Scientist: A lysine on a loop of the target has a cluster of binder aspartates gathered around it. The target is an OmpR/PhoB-type domain-containing protein from Bacillota, and the binder is a nanobody.

Target: MNPVEIDKHIFYDPEQKKLICDHKTIELTPYQTKILDLLVKADGHVVLRKDLMIALWQTEQYIGAGTLTTHISRLRQKLKKETGTPIICTAKGKGYYVPQTVEK

Starting nanobody: QVQLVESGGGLVQTGDSLRLSCAASGRNLSFEIMGWFRQAPGKERELVAAIIWSDGYTYYADFAKGRFTISRDNAKNMLYLRMSSLKPEDTAVYYCAADEYGDDIETEEDYDYWGQGTQVTVSS

This is the structural model for those sequences.
């Protein structure tokens, strides 16, 4: 699989599960990596909160919704600090998405 | 539904500290995030700090880091903002806000419930 361009100078390598900005690898936690992988592979579509929770913890009911919000917030802050953009967008009441980048 | 009432605002001098409080009340209280926003004259309202109610995770705007502390009291359904080393540019109306879902802690539009605000004025 080829790296996916998320934004200018920002690429995600789905095979290595690595995020690259300006030729530097951005270190992510296992949860942050899983979240980003799911969102990028959705090709700009919304990934529902329940689907993310099931992928991460194999349940939506045992773990409070606030736990996912914490992980998303930390990931967005990390991305904003490292790349200048939070990358991840919110679909209120539904879930999250990474917008599909335009082709050149 | 959630009702939010702020208190603790007032006139203070540069360098002072101030503690804001927000009491949440209502039937079937159900919120995942609470936060403080502020709006200075002629400026857009901006996030100051927020907390995820279930696990206590906190987020701070850059200008608040190191000077402001958000905290909560689960038993009393209270949210607090302790502000220290206050500056004239901190002069604003401060709002308590909350949301049931907590999809996006950073974005004003994600917060459905709002207090009426409390004025903080920092004189030079």
């Amino acid at each position: 699989m080829n790296p996916v361009e998320i934004d200018k100078h920002i690429f995600y390598d789905p095979e290595q599960k690595k995020l690259i900005c300006d030729h530097k690898t951005i270190e992510l936690t296992p949860y942050q990596t899983k979240i980003l992988d799911l969102l990028v592979k959705a090709d700009g579509h919304v990934v529902l909160r329940k689907d993310l929770m099931i992928a991460l913890w194999q349940t939506e009911q045992y773990i409070g919704a606030g736990t996912l919000t914490t992980h998303i917030s930390r990931l967005r802050q990390k991305l904003k600090k490292e790349t200048g953009t939070p990358i991840i967008c919110t679909a209120k009441g539904k879930g999250y998405y990474v917008p599909q980048t335009v082709e050149k | 539904q959630v009702q939010l009432v702020e208190s603790g605002g007032g006139l203070v001098q540069t360098g002072d500290s101030l503690r804001l409080s927000c009491a949440a009340s209502g039937r079937n209280l159900s919120f995942e995030i609470m936060g403080w926003f502020r709006q200075a004259p002629g400026k857009e309202r901006e996030l100051v700090a927020a907390i995820i109610w279930s696990d206590g995770y906190t987020y701070y705007a850059d200008f608040a880091k190191g000077r402001f502390t958000i905290s909560r009291d689960n038993a009393k359904n209270m949210l607090y903002l302790r502000m220290s080393s206050l500056k004239p540019e901190d002069t604003a109306v401060y709002y308590c806000a909350a949301d049931e879902y907590g999809d996006d802690i950073e974005t004003e539009e994600d917060y459905d419930y709002w207090g009426q605000g409390t004025q903080v004025t920092v004189s030079s």

What holds them together?

Colleague: That lysine is Lys92, numbering each chain sequentially, with no antibody scheme. Aspartates in the nanobody's CDR3 loop meet it and the target's Arg49 and Arg76, while CDR2 lies along the target helix carrying Thr69, Thr70 and Ser73. All structures and effects here come from computation, and none has been measured.

Scientist: The nanobody's Asp104 forms a salt bridge with target Arg76 and a hydrogen bond with Thr90. Does Asp104Asn weaken binding?

Colleague: No, predicted binding looks unaffected. Asparagine keeps the Thr90 bond and rests against Arg76, so the charge seems dispensable here. The starting sequence remains the working design.

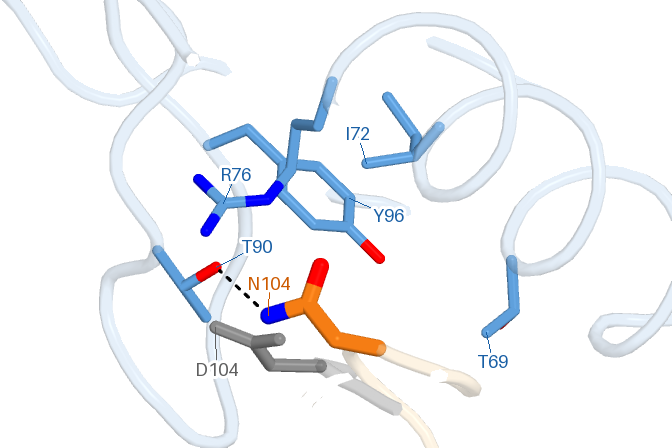
Asp104Asn, with the old side chain gray, the new one orange, and target residues, including Arg76 and Thr90, blue. In every panel, a dashed line is a polar contact in that particular model; the discussion ignores those that don't recur across predictions.

Scientist: Asp110 hydrogen-bonds to target Lys92 through its backbone. Does Asp110Val help or hurt?

Colleague: It helps, by the prediction, and joins the working design. Valine makes the same backbone bond, so the contacts don't explain the gain.

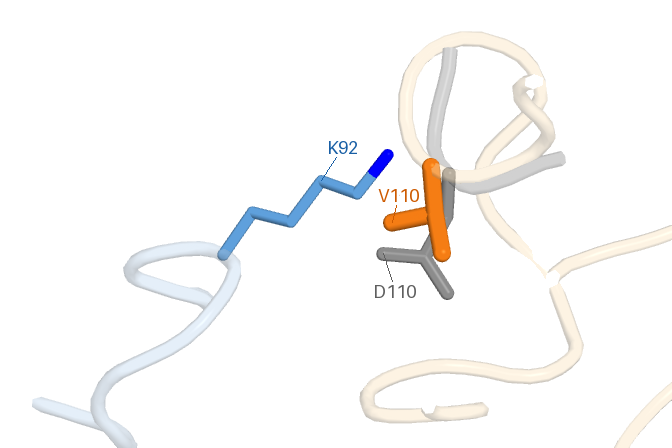
Asp110Val beside target Lys92.

Scientist: Take Tyr57Trp + Glu100Asp + Asp104Tyr + Val110Asp. Tyr57 lies against target Thr70, Ser73 and Arg74, hydrogen-bonding to Ser73 and Gln77. Glu100 has no steady partner, Asp104 holds target Arg76 and Thr90, and Val110 bonds to target Lys92. Does the set do anything to binding at all?

Colleague: Yes, it weakens predicted binding and is dropped. The complex can't be modelled reliably, so there are no new contacts to read, and no single swap can be blamed.

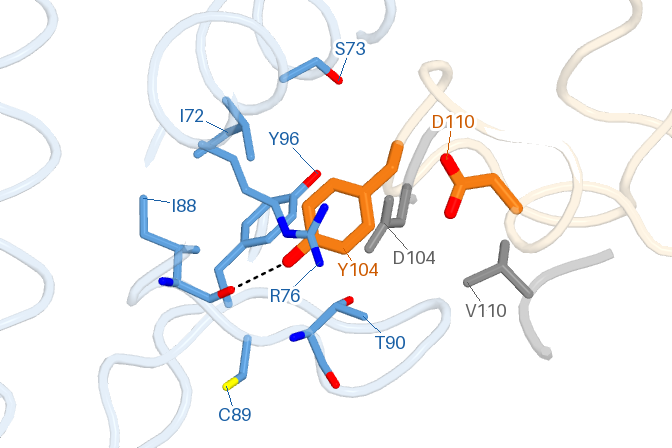
Asp104Tyr + Val110Asp, with target residues including Arg76, Ile88 and Thr90.

Scientist: Ile52 touches target Thr69 and Thr70, while the nanobody's Ser54 and Tyr101 have no steady contacts. Asp103 pairs with target Arg49 and hydrogen-bonds to Gly93 and Tyr96. Does Ile52Val + Ser54Gly + Tyr101Trp + Asp103Gly weaken binding?

Colleague: No, it strengthens it in the model, and all four swaps carry forward. The nanobody shifts on the target. Val52 touches target Thr69, Gly54 grazes target Thr67, Trp101 lies against target Lys92 and Gly93, and the Gly103 backbone bonds to target Arg76.

Elsewhere, the nanobody's Glu32 now pairs with target Arg49 and bonds to Thr69, which binder Ile33 also touches. Binder Tyr57 loses target Ser73, and binder Asp99 loses Lys92. Glycine's flexibility may let CDR3 settle differently while tryptophan covers the lysine's hydrocarbon stem, but no swap is isolated.

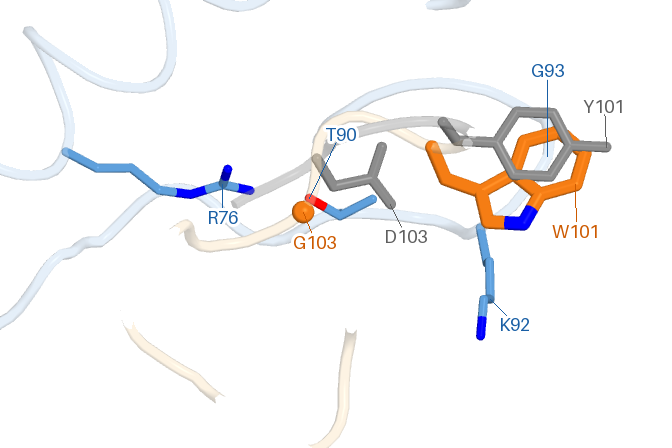
Asp103Gly + Tyr101Trp, with the old binder laid onto the new pose, near target Arg76, Thr90, Lys92 and Gly93.

Scientist: Asp55 sits against target Gly66 and Thr67, hydrogen-bonding to the Thr67 backbone and to Thr70. Does Asp55Pro help or hurt?

Colleague: It hurts predicted binding badly, so aspartate stays. No dependable pose emerges. Proline's side chain can't make those hydrogen bonds, and its ring may also distort the CDR2 turn.

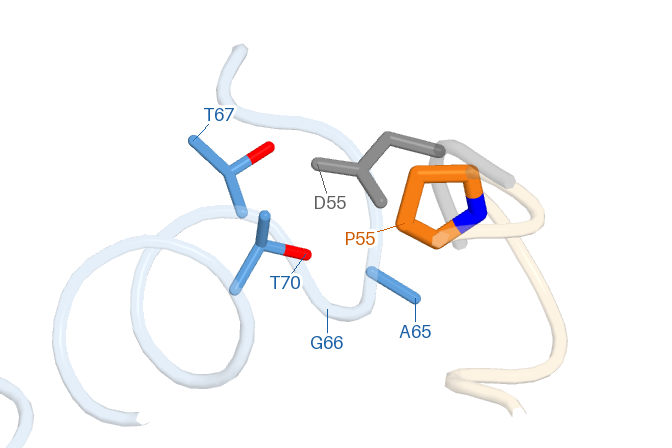
Asp55Pro near target Gly66, Thr67 and Thr70.

Scientist: What about Asp55Glu + Tyr59Glu + Trp101Phe + Asp104Lys? Asp55 holds those threonines, Tyr59 touches target Gln77, and Trp101 covers target Lys92 and Gly93. Asp104 now leans on target Arg76 and pairs with Lys80. Does this change binding at all?

Colleague: Yes, it's predicted to weaken it greatly, and the working design stands. The nanobody's placement becomes uncertain. A lysine facing the target's Arg76 and Lys80 could be repelled, and glutamate may be too long at 55, but the effects can't be separated.

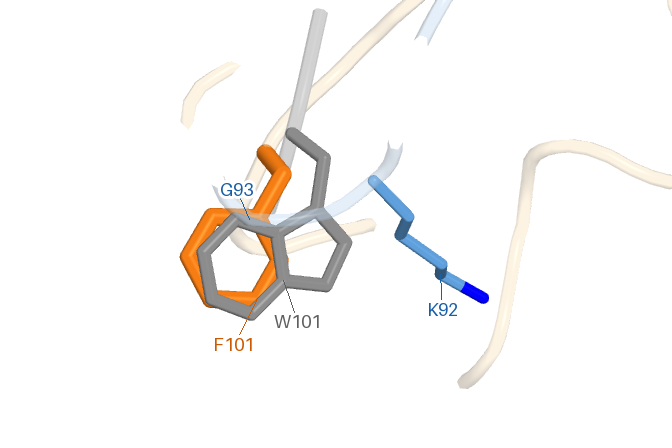
Trp101Phe, with the variant laid onto the earlier design's pose, beside target Lys92 and Gly93.

Scientist: Tyr57 now touches only target Thr70 and Arg74. Does Tyr57Trp on its own weaken binding?

Colleague: No, it strengthens computed binding and enters the working design. Tryptophan keeps those contacts and also reaches target Ser73, probably because its larger ring spans more of the helix. A swap from a losing combination can still be useful in another setting.

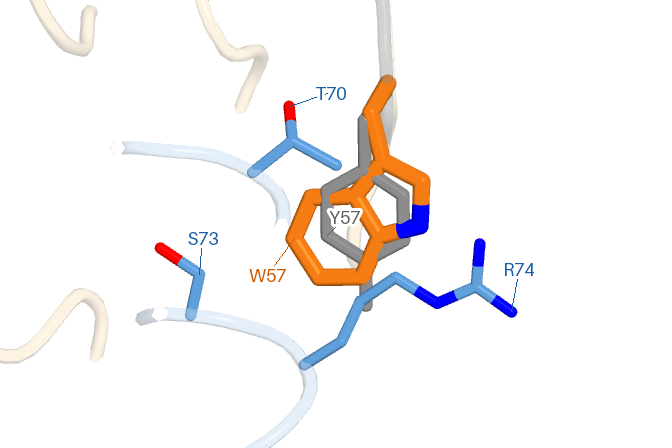
Tyr57Trp with target Thr70, Ser73 and Arg74.

Scientist: Asp55 bonds to target Thr67 and Thr70, and Asp104 meets target Arg76 and Lys80. Glu109 brushes target Lys92, with which Asp112 forms a salt bridge. Does Asp55Ser + Asp104Gln + Glu109Asp + Asp112His help or hurt?

Colleague: It hurts severely in the prediction and isn't kept. There's no trustworthy structure to inspect. Giving up several carboxylates could cost both hydrogen bonds and attraction to the target's lysines, though each swap's share is unknown.

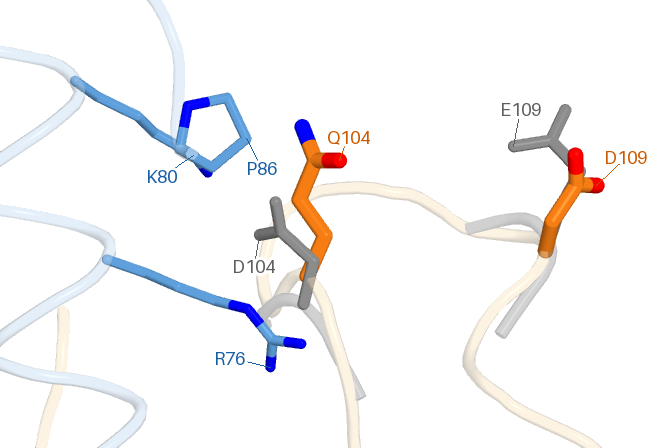
Asp104Gln + Glu109Asp, with the variant laid onto the earlier design's pose, near target Arg76, Lys80 and Pro86.

Scientist: With Asp104 still against target Arg76 and paired with Lys80, does Asp104Ser alone do anything?

Colleague: Yes, it sharply weakens modelled binding, so it's discarded. Serine hydrogen-bonds to target Arg76 and Thr90, but the Lys80 salt bridge goes, as does the one from binder Glu106 to that lysine. Binder Asp55 also fits less closely against target Thr67. Since asparagine is tolerated in the earlier pose, serine's trouble may be more than charge: it could be too small to lie along Arg76.

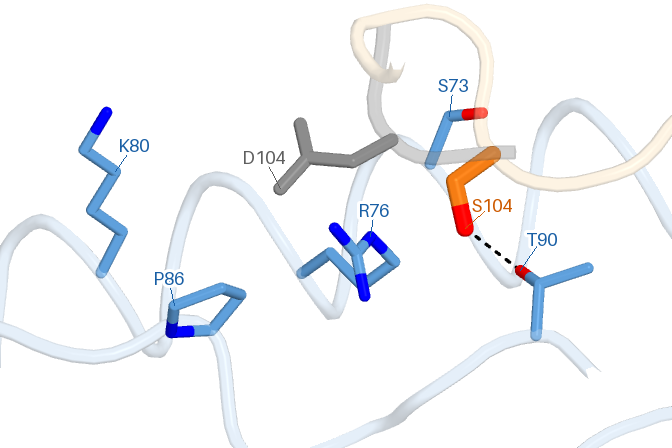
Asp104Ser among target residues including Arg76, Lys80 and Thr90.

Scientist: Ser30, in CDR1, has no steady target contact. Does Ser30Asn weaken binding?

Colleague: No, binding looks unaffected in the model. Asparagine finds no lasting partner either, which is presumably why. The working design keeps serine.

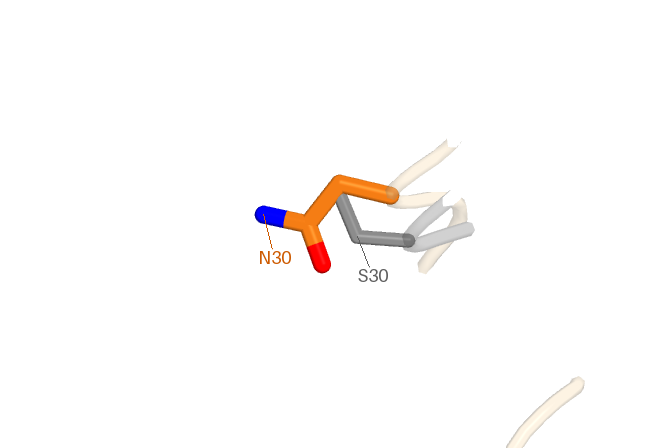
Ser30Asn, with no target residue close enough to draw.

Scientist: Ile105 only grazes target Gln77. Does Ile105Met help or hurt?

Colleague: Neither, as predicted. Methionine settles against target Ser73, apparently exchanging one modest contact for another, and isoleucine stays.

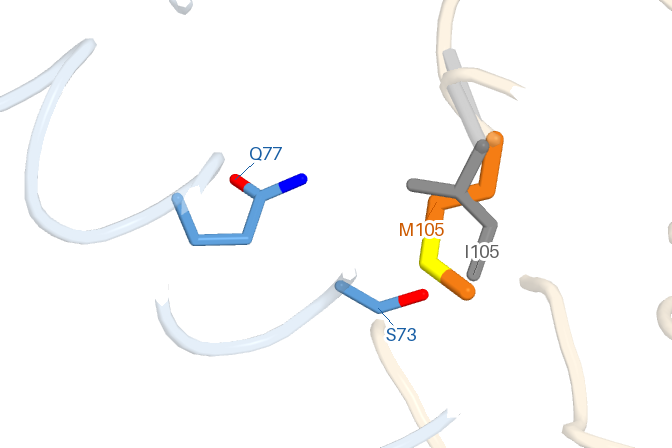
Ile105Met near target Ser73 and Gln77.

Scientist: Consider Gly54Leu + Asp55Leu + Gly103Thr + Val110Ala. Gly54 skims target Thr67, and Asp55 bonds to target Thr67 and Thr70. The Gly103 backbone bonds to target Arg76, and Val110 now just brushes target Lys92. Does this round affect binding at all?

Colleague: Yes, expected binding is far weaker, and none of it carries forward. The model finds no convincing arrangement. Leucine can't replace the aspartate's hydrogen bonds, and side chains at the glycines may strain the loops, but these are only candidate causes.

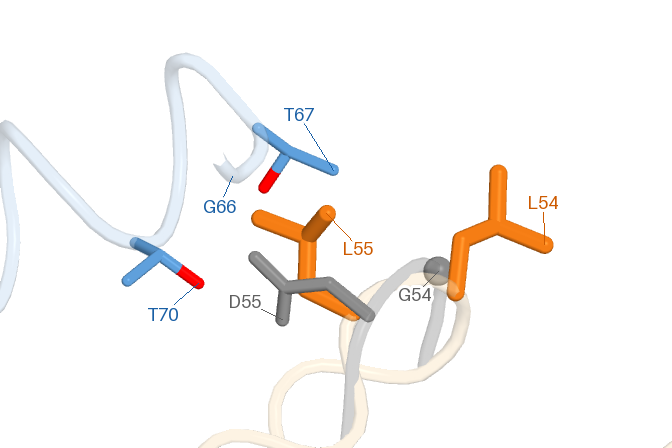
Asp55Leu + Gly54Leu, with the variant laid onto the earlier design's pose, by target Gly66, Thr67 and Thr70.

Scientist: Ile33, in CDR1, rests on target Thr69. Does Ile33Gln weaken binding?

Colleague: No, predicted binding is about the same, so isoleucine remains. Glutamine lightly touches target Thr69 and Ser73. Binder Val52 gains contact with target Gly66, while binder Asp55 loosens on target Thr67 and binder Gly102 loses its bond to target Tyr96. The contacts don't make clear why those losses cost so little.

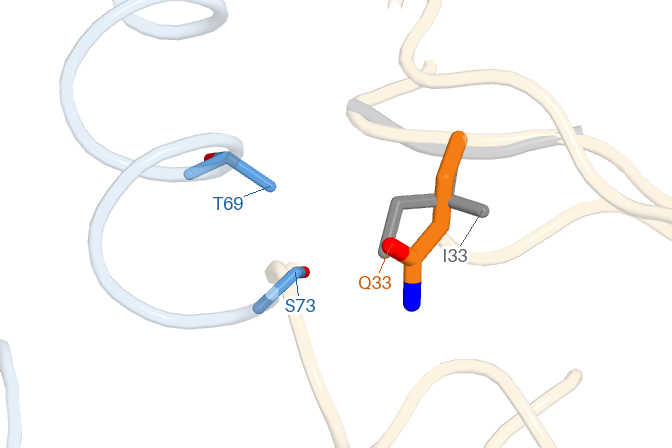
Ile33Gln beside target Thr69 and Ser73.

Scientist: Asp112 has that salt bridge to target Lys92. Does Asp112Tyr help or hurt?

Colleague: Neither, in the prediction, and the working design is unchanged. Tyrosine makes no steady contact, but binder Asp99 takes over Lys92, which may compensate. Binder Val52 gains target Gly66, and binder Trp101 gains target Arg49. Meanwhile the nanobody's Glu32, Ile33 and Asp55 lose their links to the target's Arg49, Thr69 and Thr67 backbone, respectively.

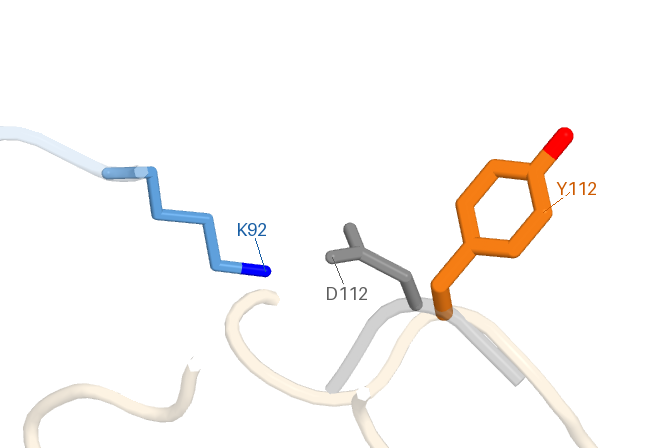
Asp112Tyr with target Lys92.

Scientist: The backbone of Gly102 hydrogen-bonds to target Arg76, Thr90 and Tyr96. Does Gly102His do anything to binding?

Colleague: Yes, it weakens computed binding, so glycine stays. Histidine presses against target Thr69, Ile72, Ser73 and Tyr96, hydrogen-bonding to all but Ile72. The backbone bond to Thr90 survives, but those to Arg76 and Tyr96 go. A side chain probably keeps the loop from seating as closely, despite the added contacts.

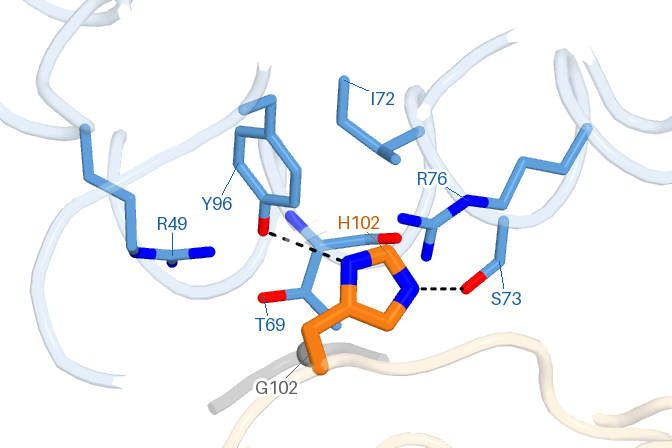
Gly102His among target residues including Thr69, Ser73, Arg76 and Tyr96.

Scientist: Asn28 and Ser30 have no steady target contacts, Asp104 meets target Arg76 and Lys80, and Val110 skims target Lys92. Does Asn28Thr + Ser30Asn + Asp104Tyr + Val110Asp weaken binding?

Colleague: No, it's predicted to strengthen it, and this becomes the working design. Thr28 and Asn30 find no steady partners, and Asp110 only brushes Lys92. Tyr104 gives up the salt bridge but lies against target Arg76, Pro86 and Ile88, hydrogen-bonding to the Ile88 backbone.

An aromatic ring suits that partly nonpolar patch, making tyrosine a plausible contributor, though it isn't tested alone. Asp104Tyr + Val110Asp also appears in the third round's losing set, so the shifted pose or the accompanying swaps seem to matter.

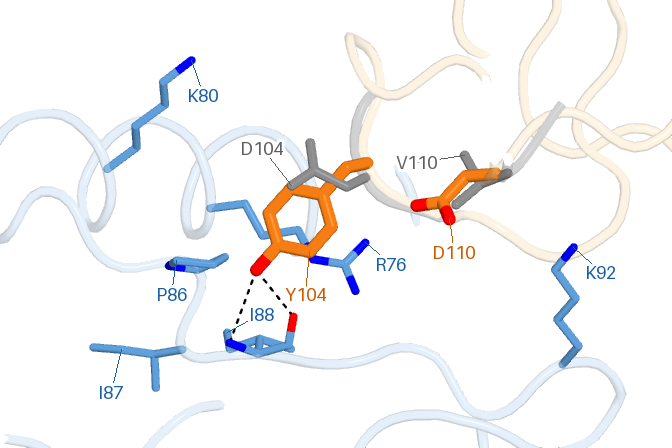
Asp104Tyr + Val110Asp, with target residues including Arg76, Pro86, Ile88 and Lys92.

Scientist: Which design comes out best overall?

Colleague: That one, with far better predicted binding than the start and a confidently modelled interface. It carries Asn28Thr + Ser30Asn + Ile52Val + Ser54Gly + Tyr57Trp + Tyr101Trp + Asp103Gly + Asp104Tyr, and position 110 is back to aspartate.

Final nanobody: QVQLVESGGGLVQTGDSLRLSCAASGRTLNFEIMGWFRQAPGKERELVAAIVWGDGWTYYADFAKGRFTISRDNAKNMLYLRMSSLKPEDTAVYYCAADEWGGYIETEEDYDYWGQGTQVTVSS

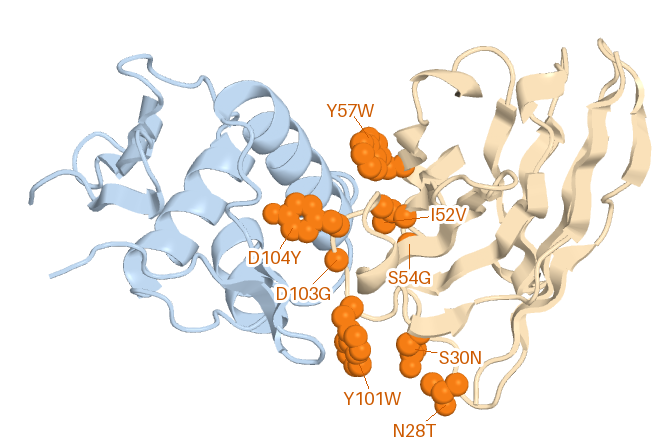
The whole final complex, with the target pale blue, the binder pale orange, and side chains that differ from the start as orange spheres.

Scientist: So what does this target want from a binder?

Colleague: In CDR2, the predictions favor aspartate at 55, hydrogen-bonding to target Thr67 and Thr70, and tryptophan at 57, spread across the helix. In CDR3, they favor glycine at 102, whose backbone meets target Arg76, Thr90 and Tyr96. Glycine at 103, tryptophan at 101 over target Lys92, and tyrosine at 104 against target Arg76, Pro86 and Ile88 are favored too, though only as parts of combinations. Around this core, the binder's Glu32, Glu106 and Asp112 pair with the target's Arg49, Lys80 and Lys92, respectively, although Asp112 looks replaceable.

Binder positions 30, 33 and 105 tolerate the single swaps tried, without gain. The predictions argue against proline at 55, and every combination replacing that aspartate also fares badly. They likewise disfavor bulk at 102, a side chain as small as serine at 104, and removing several acidic residues at once opposite this positively charged surface.